Interviewer: The starting design is a nanobody against a nucleotidyltransferase domain-containing protein from a Candidatus Pacearchaeota archaeon.

The target sequence is MDKKKSIKIIKEFAKKLGKEYDIERIIFFGSRATGNYSRDSDIDLIIVSEDFKGMNRLQRGVNMYNYWPWIIPVDFICLTKNEFNQLKNKITIVQQAIKEGILFN

The starting nanobody is QVQLVESGGGSVQAGGSLRLSCAASGTTSSINAMGWFRQAPGKEREGVAALHRELDFPYYADSVKGRFTVSLDNAKNTVYLQMNSLKPEDTALYYCAANTGGSLKLLSPEVYDYWGQGTQVTVSA

How does it sit?

Designer: Every structure and binding outcome here is calculated, and none is measured. Numbering runs sequentially along each chain, with no antibody scheme. In the binder's CDR2 loop, Leu55, Phe57 and Tyr59 gather around target Ile98, while Glu54 hydrogen-bonds to target Asn105. In CDR3, Gly102 and Leu104 make backbone hydrogen bonds with target Leu103 and Gly101, respectively. This design is our initial baseline.

Interviewer: What happens to the binder with p.Asp56Asn + p.Leu104Ile?

Designer: Asp56 only grazes target Lys88, while Leu104 packs against target Ile98, Gly101 and Leu103. Predicted binding is much weaker, with no reliable placement on the target. Isoleucine branches closer to the backbone and may fit poorly, but the lost charge at 56 could also matter.

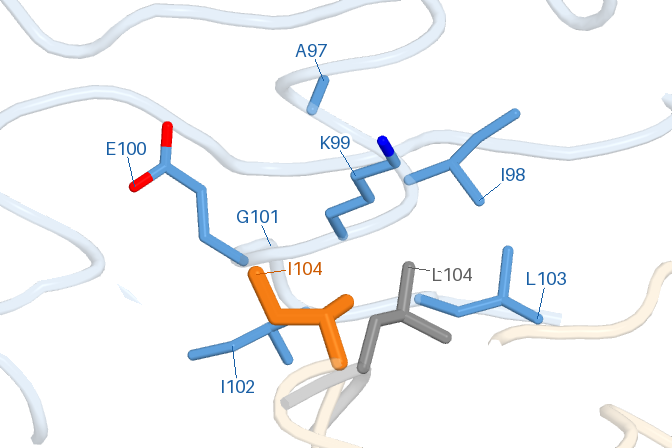
Binder p.Leu104Ile is overlaid on the baseline pose near target Ile98, Gly101 and Leu103, with the old side chain gray, the new one orange and target residues blue. Only one of the repeated predictions is pictured each time, with dashes for its possible hydrogen bonds; the discussion ignores those that don't recur across predictions.

Interviewer: And p.Tyr59Ile + p.Lys105Ser?

Designer: Tyr59 lies against target Ile98 and Lys99 and hydrogen-bonds to the Ile98 backbone. Binder Lys105 rests on target Glu100. The pair comes out behind in the prediction, and its position is uncertain. Losing either tyrosine's ring and hydroxyl or lysine's charge could be responsible.

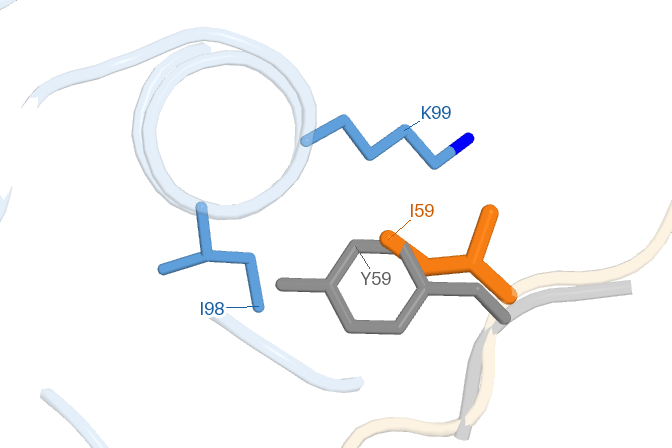
Binder p.Tyr59Ile is shown with target Ile98 and Lys99.

Interviewer: What about p.Ala33Gly + p.Gly102Glu?

Designer: Ala33, in CDR1, has no lasting target contact, and Gly102 pairs with the backbone of target Leu103. The predicted effect is strongly negative. No dependable pose emerges, so a looser CDR1 and an ill-placed acid at 102 both remain possible causes.

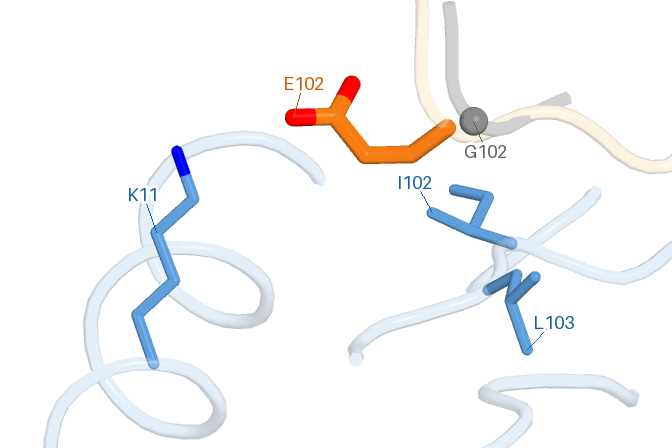
Binder p.Gly102Glu appears with target Lys11, Ile102 and Leu103.

Interviewer: How does p.Lys105Phe fare?

Designer: It replaces the lysine lying against target Glu100, and is predicted to be harmful. The ring merely brushes target Lys99, Glu100 and Gly101. A flexible, positive side chain probably suits that acidic neighbor better.

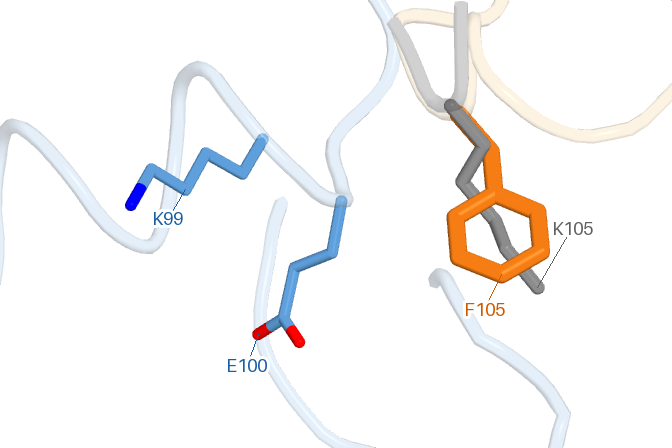
Binder p.Lys105Phe is drawn beside target Lys99 and Glu100.

Interviewer: What does p.Leu104Gly do?

Designer: Leu104 supplies both packing around target Ile98 and Leu103 and a backbone bond to target Gly101. With glycine, predicted binding is far weaker and the binder has no clear placement. Glycine could still make the backbone bond, so the missing hydrophobic side chain, perhaps with added flexibility, is the likely cause.

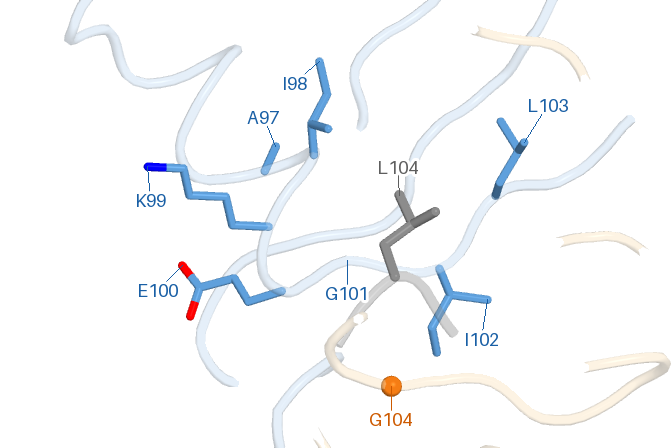
Binder p.Leu104Gly is overlaid on the baseline pose by target Ile98, Gly101 and Leu103.

Interviewer: And p.Glu54Asp?

Designer: Glu54 hydrogen-bonds to target Asn105. Aspartate comes out behind in the prediction, without a trustworthy pose. The charge is the same but the side chain is one carbon shorter, which suggests that reach matters.

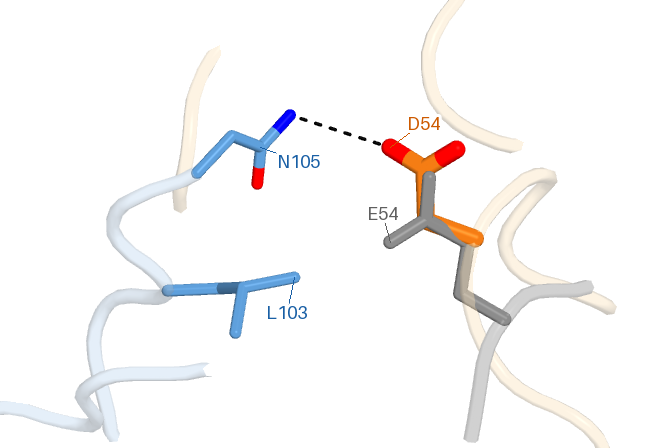
Binder p.Glu54Asp is shown near target Leu103 and Asn105.

Interviewer: What comes of p.Gly102Gln + p.Lys105Arg?

Designer: Gly102 holds target Leu103 through backbone alone, and Lys105 touches target Glu100. Predicted binding is stronger, and this becomes the baseline. Gln102 keeps the backbone pairing and adds a side-chain hydrogen bond to the Leu103 backbone. Arg105 stays against Glu100, and binder Glu54 gains a salt bridge with target Arg25. The extra bonds plausibly help, though neither substitution can take sole credit.

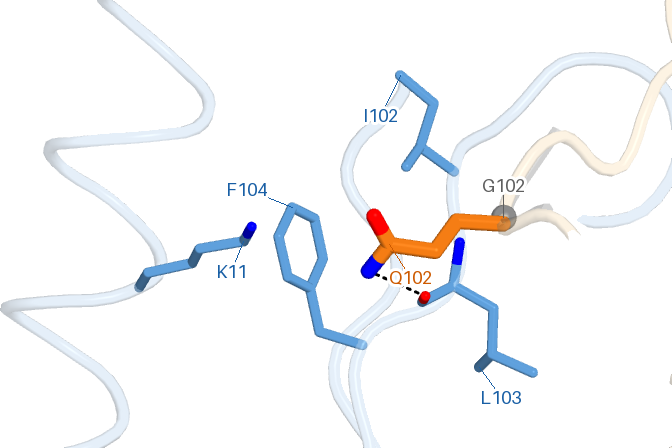
Binder p.Gly102Gln appears with target Lys11, Ile102, Leu103 and Phe104.

Interviewer: What about p.Leu55Glu + p.Gln102Asn?

Designer: Leu55 nestles against target Arg25, Phe84 and Ile98, and Gln102 bonds twice to target Leu103. The combination is predicted to be very harmful, leaving the pose unresolved. Glutamate would bring charge to a largely oily patch, and asparagine may be too short for glutamine's extra bond.

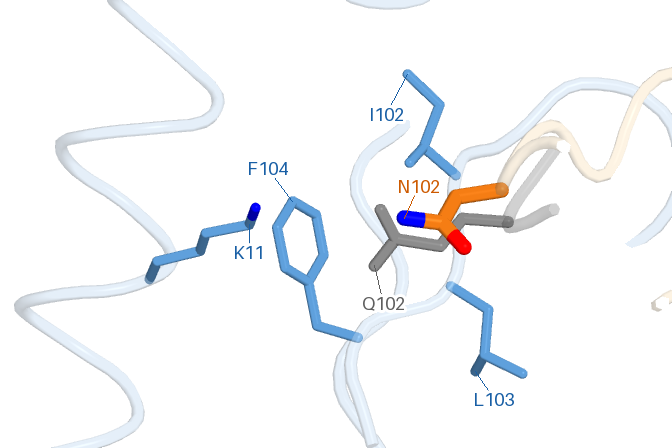
Binder p.Gln102Asn is drawn with target Lys11, Ile102, Leu103 and Phe104.

Interviewer: How about p.Ser103Glu?

Designer: Binder Ser103 hardly meets target Gly101. The predicted effect is positive, so the substitution joins the baseline. Glu103 forms a salt bridge with target Lys3. A long, acidic side chain apparently reaches a positive partner that serine leaves unused.

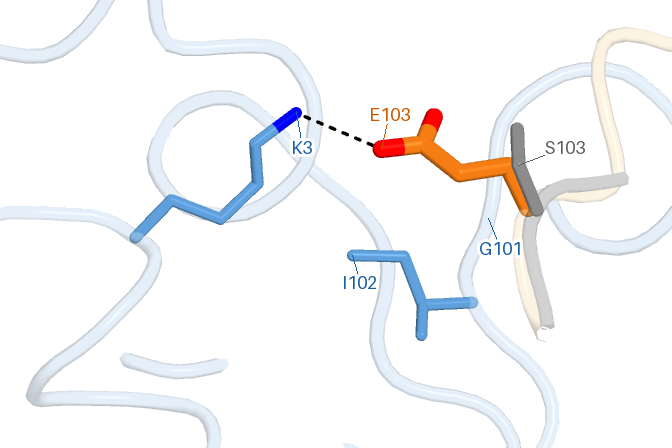
Binder p.Ser103Glu is shown with target Lys3, Gly101 and Ile102.

Interviewer: And p.Leu104Val?

Designer: In this baseline, Leu104 touches target Ile27 as well as Ile98, Gly101 and Leu103. Valine falls far behind in the prediction. It keeps the backbone bond and the other packing but misses Ile27, and binder Tyr59 loses its packing on target Lys99. Being hydrophobic seems insufficient without leucine's length and shape.

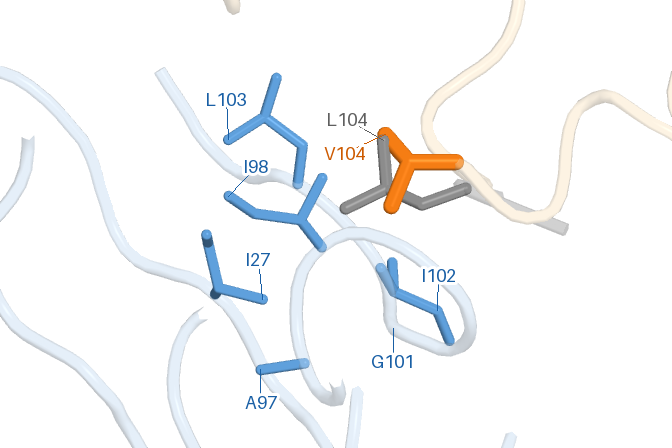
Binder p.Leu104Val appears among target Ile27, Ile98, Gly101 and Leu103.

Interviewer: What happens with p.Phe57Glu + p.Glu103Phe?

Designer: Phe57 covers target Gln95, Ile98 and Lys99, and Glu103 pairs with target Lys3. Predicted binding is much weaker, and no convincing arrangement appears. The swap removes both an aromatic packing surface and a salt bridge, and either loss could account for it.

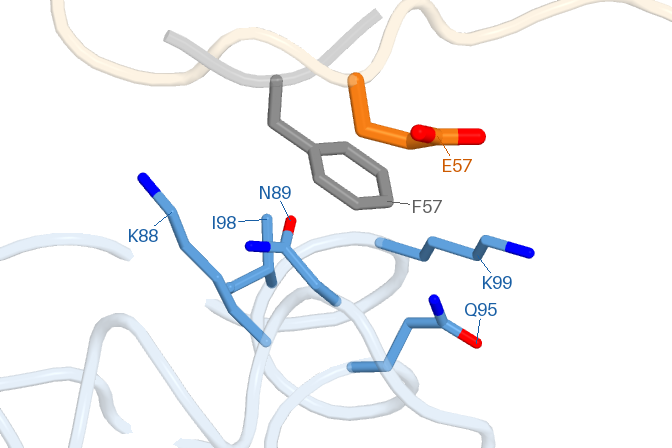
Binder p.Phe57Glu is drawn near target Lys88, Gln95, Ile98 and Lys99.

Interviewer: What does p.Leu104Arg do?

Designer: The leucine sits among target Ile27, Ile98 and Leu103. Replacing it has a strongly negative predicted effect, with no settled pose. Arginine has length, but its bulky, charged tip is probably a poor match for those hydrophobic neighbors.

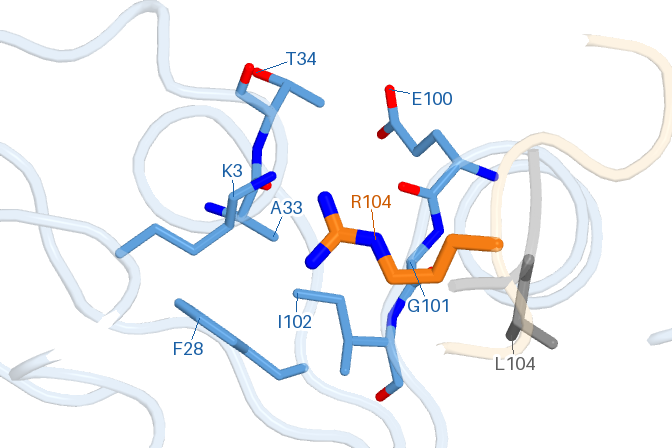
Binder p.Leu104Arg is overlaid on the baseline pose, with target residues including Lys3, Phe28, Glu100 and Ile102.

Interviewer: And p.Gln102Thr + p.Glu103Gln?

Designer: Gln102 bonds to the backbone of target Leu103, and Glu103 to the charged tip of target Lys3. This design comes out well behind in the prediction and cannot be placed with confidence. Threonine may lack the reach at 102, and neutral glutamine cannot form a salt bridge at 103.

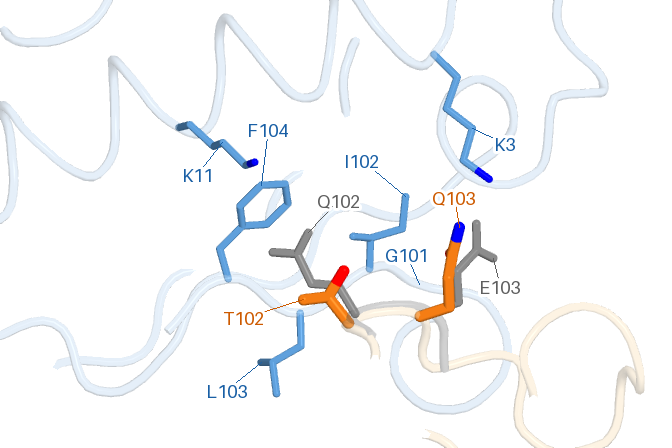
Binder p.Gln102Thr + p.Glu103Gln is shown with target Lys3, Lys11, Ile102 and Leu103.

Interviewer: How does p.Asp56Val + p.Phe57Leu fare?

Designer: Asp56 skims target Lys88, while Phe57 packs against target Gln95, Ile98 and Lys99. Together the substitutions are predicted to be very harmful. Val56 makes no consistent contact, and Leu57 only grazes target Lys88, Asn89 and Ile98. Leucine seems unable to replace the broad ring, although valine may contribute to the decline.

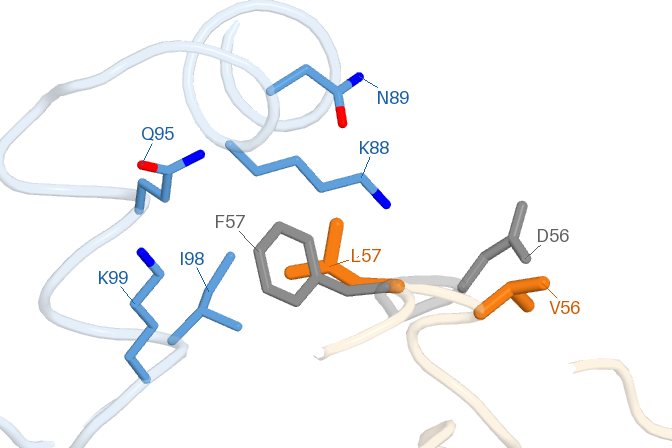
Binder p.Asp56Val + p.Phe57Leu appears with target Lys88, Asn89, Gln95, Ile98 and Lys99.

Interviewer: What about p.Phe57Leu + p.Arg105Ile?

Designer: Phe57 lies on the target helix around Ile98, and Arg105 against target Glu100. Predicted binding is far weaker, with no reliable pose. That fits a need for the ring, but losing the positive charge near Glu100 prevents a clean attribution.

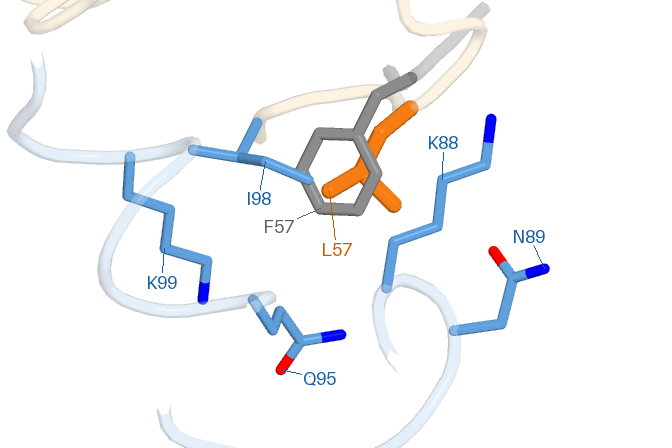
Binder p.Phe57Leu is drawn with target Lys88, Gln95, Ile98 and Lys99.

Interviewer: And p.Leu55Phe + p.Leu104Thr?

Designer: Leu55 packs on target Arg25, Phe84 and Ile98, with a backbone hydrogen bond to target Lys88. Leu104 contacts target Ile27, Ile98, Gly101 and Leu103. The predicted effect is heavily negative. Phe55 now lies against target Lys88, Ile98 and Leu103, away from Arg25 and Phe84. Thr104 adds hydrogen bonds to the target backbone at Ile98 and Gly101, but no longer packs on Ile27 or Ile98. Binder Glu103 picks up target Ile102, while Tyr59 loses its hydrogen bond. The new contacts apparently cannot repay the disturbed fit.

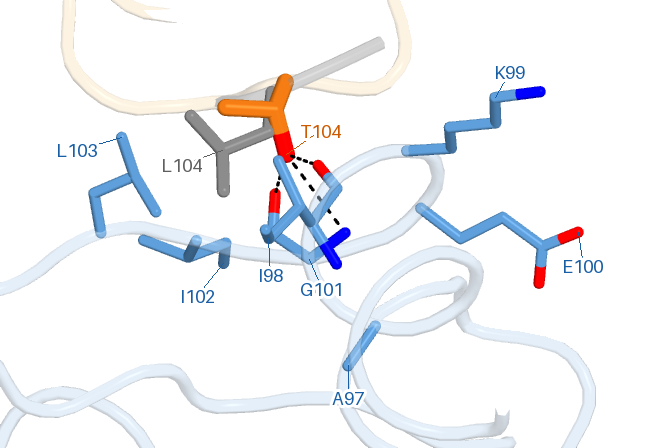
Binder p.Leu104Thr is shown among target Ile98, Gly101 and Leu103.

Interviewer: What comes of p.His52Tyr + p.Leu104Ala?

Designer: His52 has only a glancing contact with target Leu103, whereas Leu104 fills the space between that residue, Ile27 and Ile98. The pair lands far behind in the prediction, its placement uncertain. Alanine probably leaves a gap, as glycine and valine would, and tyrosine's own effect is unknown.

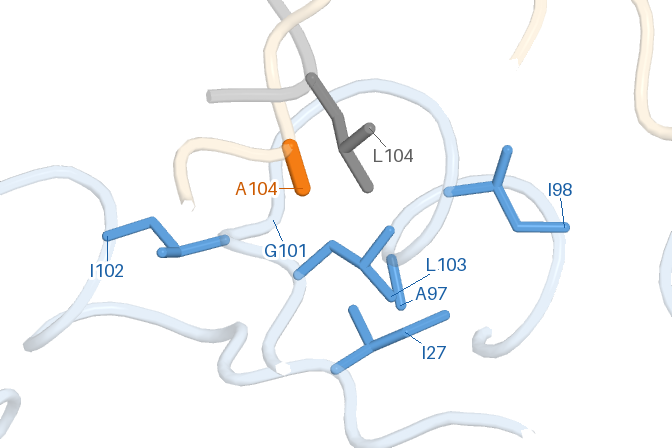
Binder p.Leu104Ala appears with target Ile27, Ile98, Gly101 and Leu103.

Interviewer: How about p.Leu55Ala + p.Gln102Thr?

Designer: Leu55 rests on target Arg25, Phe84 and Ile98, and Gln102 bonds to target Leu103. Predicted binding is much weaker, and the pose is undefined. Both replacements are shorter, so lost packing at 55, a lost side-chain bond at 102, or both may be responsible.

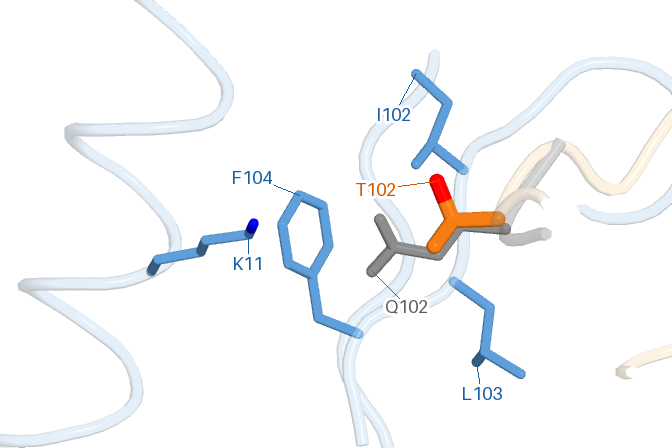
Binder p.Gln102Thr is drawn with target Lys11, Ile102, Leu103 and Phe104.

Interviewer: And p.Met34Arg + p.Arg53Ile?

Designer: Neither Met34 in CDR1 nor Arg53 in CDR2 keeps in contact with the target. The pair is predicted to be helpful and is carried into the baseline. Arg34 and Ile53 make no regular target contact either, so contacts do not explain the gain. An indirect effect on loop shape is only a guess.

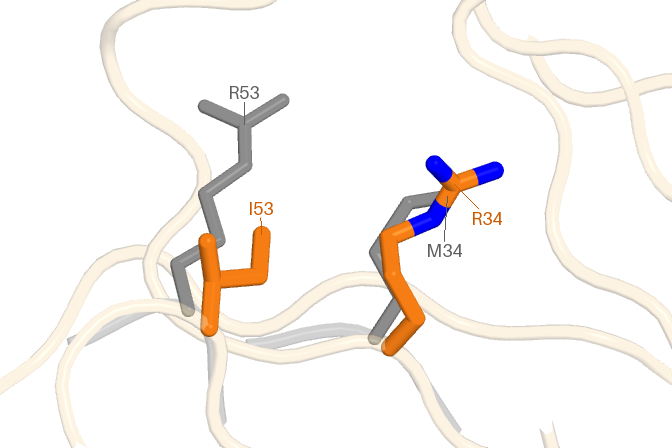
Binder p.Met34Arg + p.Arg53Ile is shown, with no target residue near enough to draw.

Interviewer: Which design is best overall?

Designer: That one, which carries p.Met34Arg + p.Arg53Ile + p.Gly102Gln + p.Ser103Glu + p.Lys105Arg. Its predicted binding is much stronger than the starting design's, and its interface is modelled with confidence.

Its sequence is QVQLVESGGGSVQAGGSLRLSCAASGTTSSINARGWFRQAPGKEREGVAALHIELDFPYYADSVKGRFTVSLDNAKNTVYLQMNSLKPEDTALYYCAANTGQELRLLSPEVYDYWGQGTQVTVSA

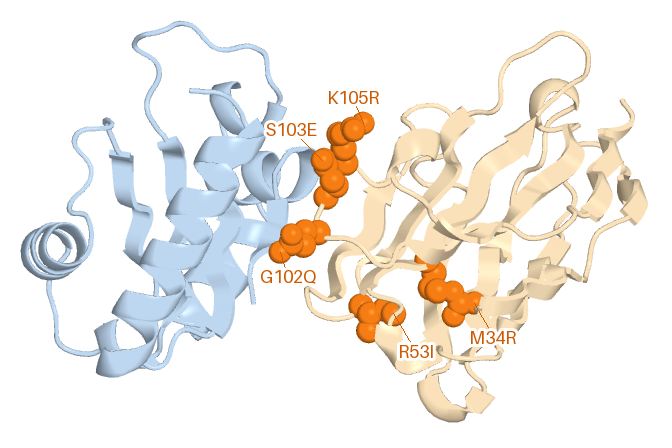
The final complex has the target in pale blue and the binder in pale orange, with side chains that differ from the start as orange spheres.

Interviewer: So what does this target want from a binder?

Designer: The predictions favor a close hydrophobic fit around target Ile98. Binder Leu104 has the clearest support, since glycine, valine and arginine each sharply weaken predicted binding on their own. Leu55 against target Phe84, and the aromatic Phe57 and Tyr59 against target Ile98 and Lys99, also look worth keeping, though that evidence comes from paired substitutions.

Around this core, the predictions favor polar side chains long enough to reach their partners: Glu54 for target Arg25 and Asn105, Gln102 for the backbone of target Leu103, and Glu103 for target Lys3. Backbone pairing from binder positions 102 and 104 holds CDR3 along the target. A positive residue appears preferable at binder position 105, although its contact with target Glu100 is not evident in the final model. Framework Lys65 sits near the like-charged target Lys99, a possible repulsion that no design here addresses.

The changes to avoid, on these predictions, are shrinking or charging the hydrophobic anchors, shortening the polar side chains, and trading well-fitted packing for extra hydrogen bonds.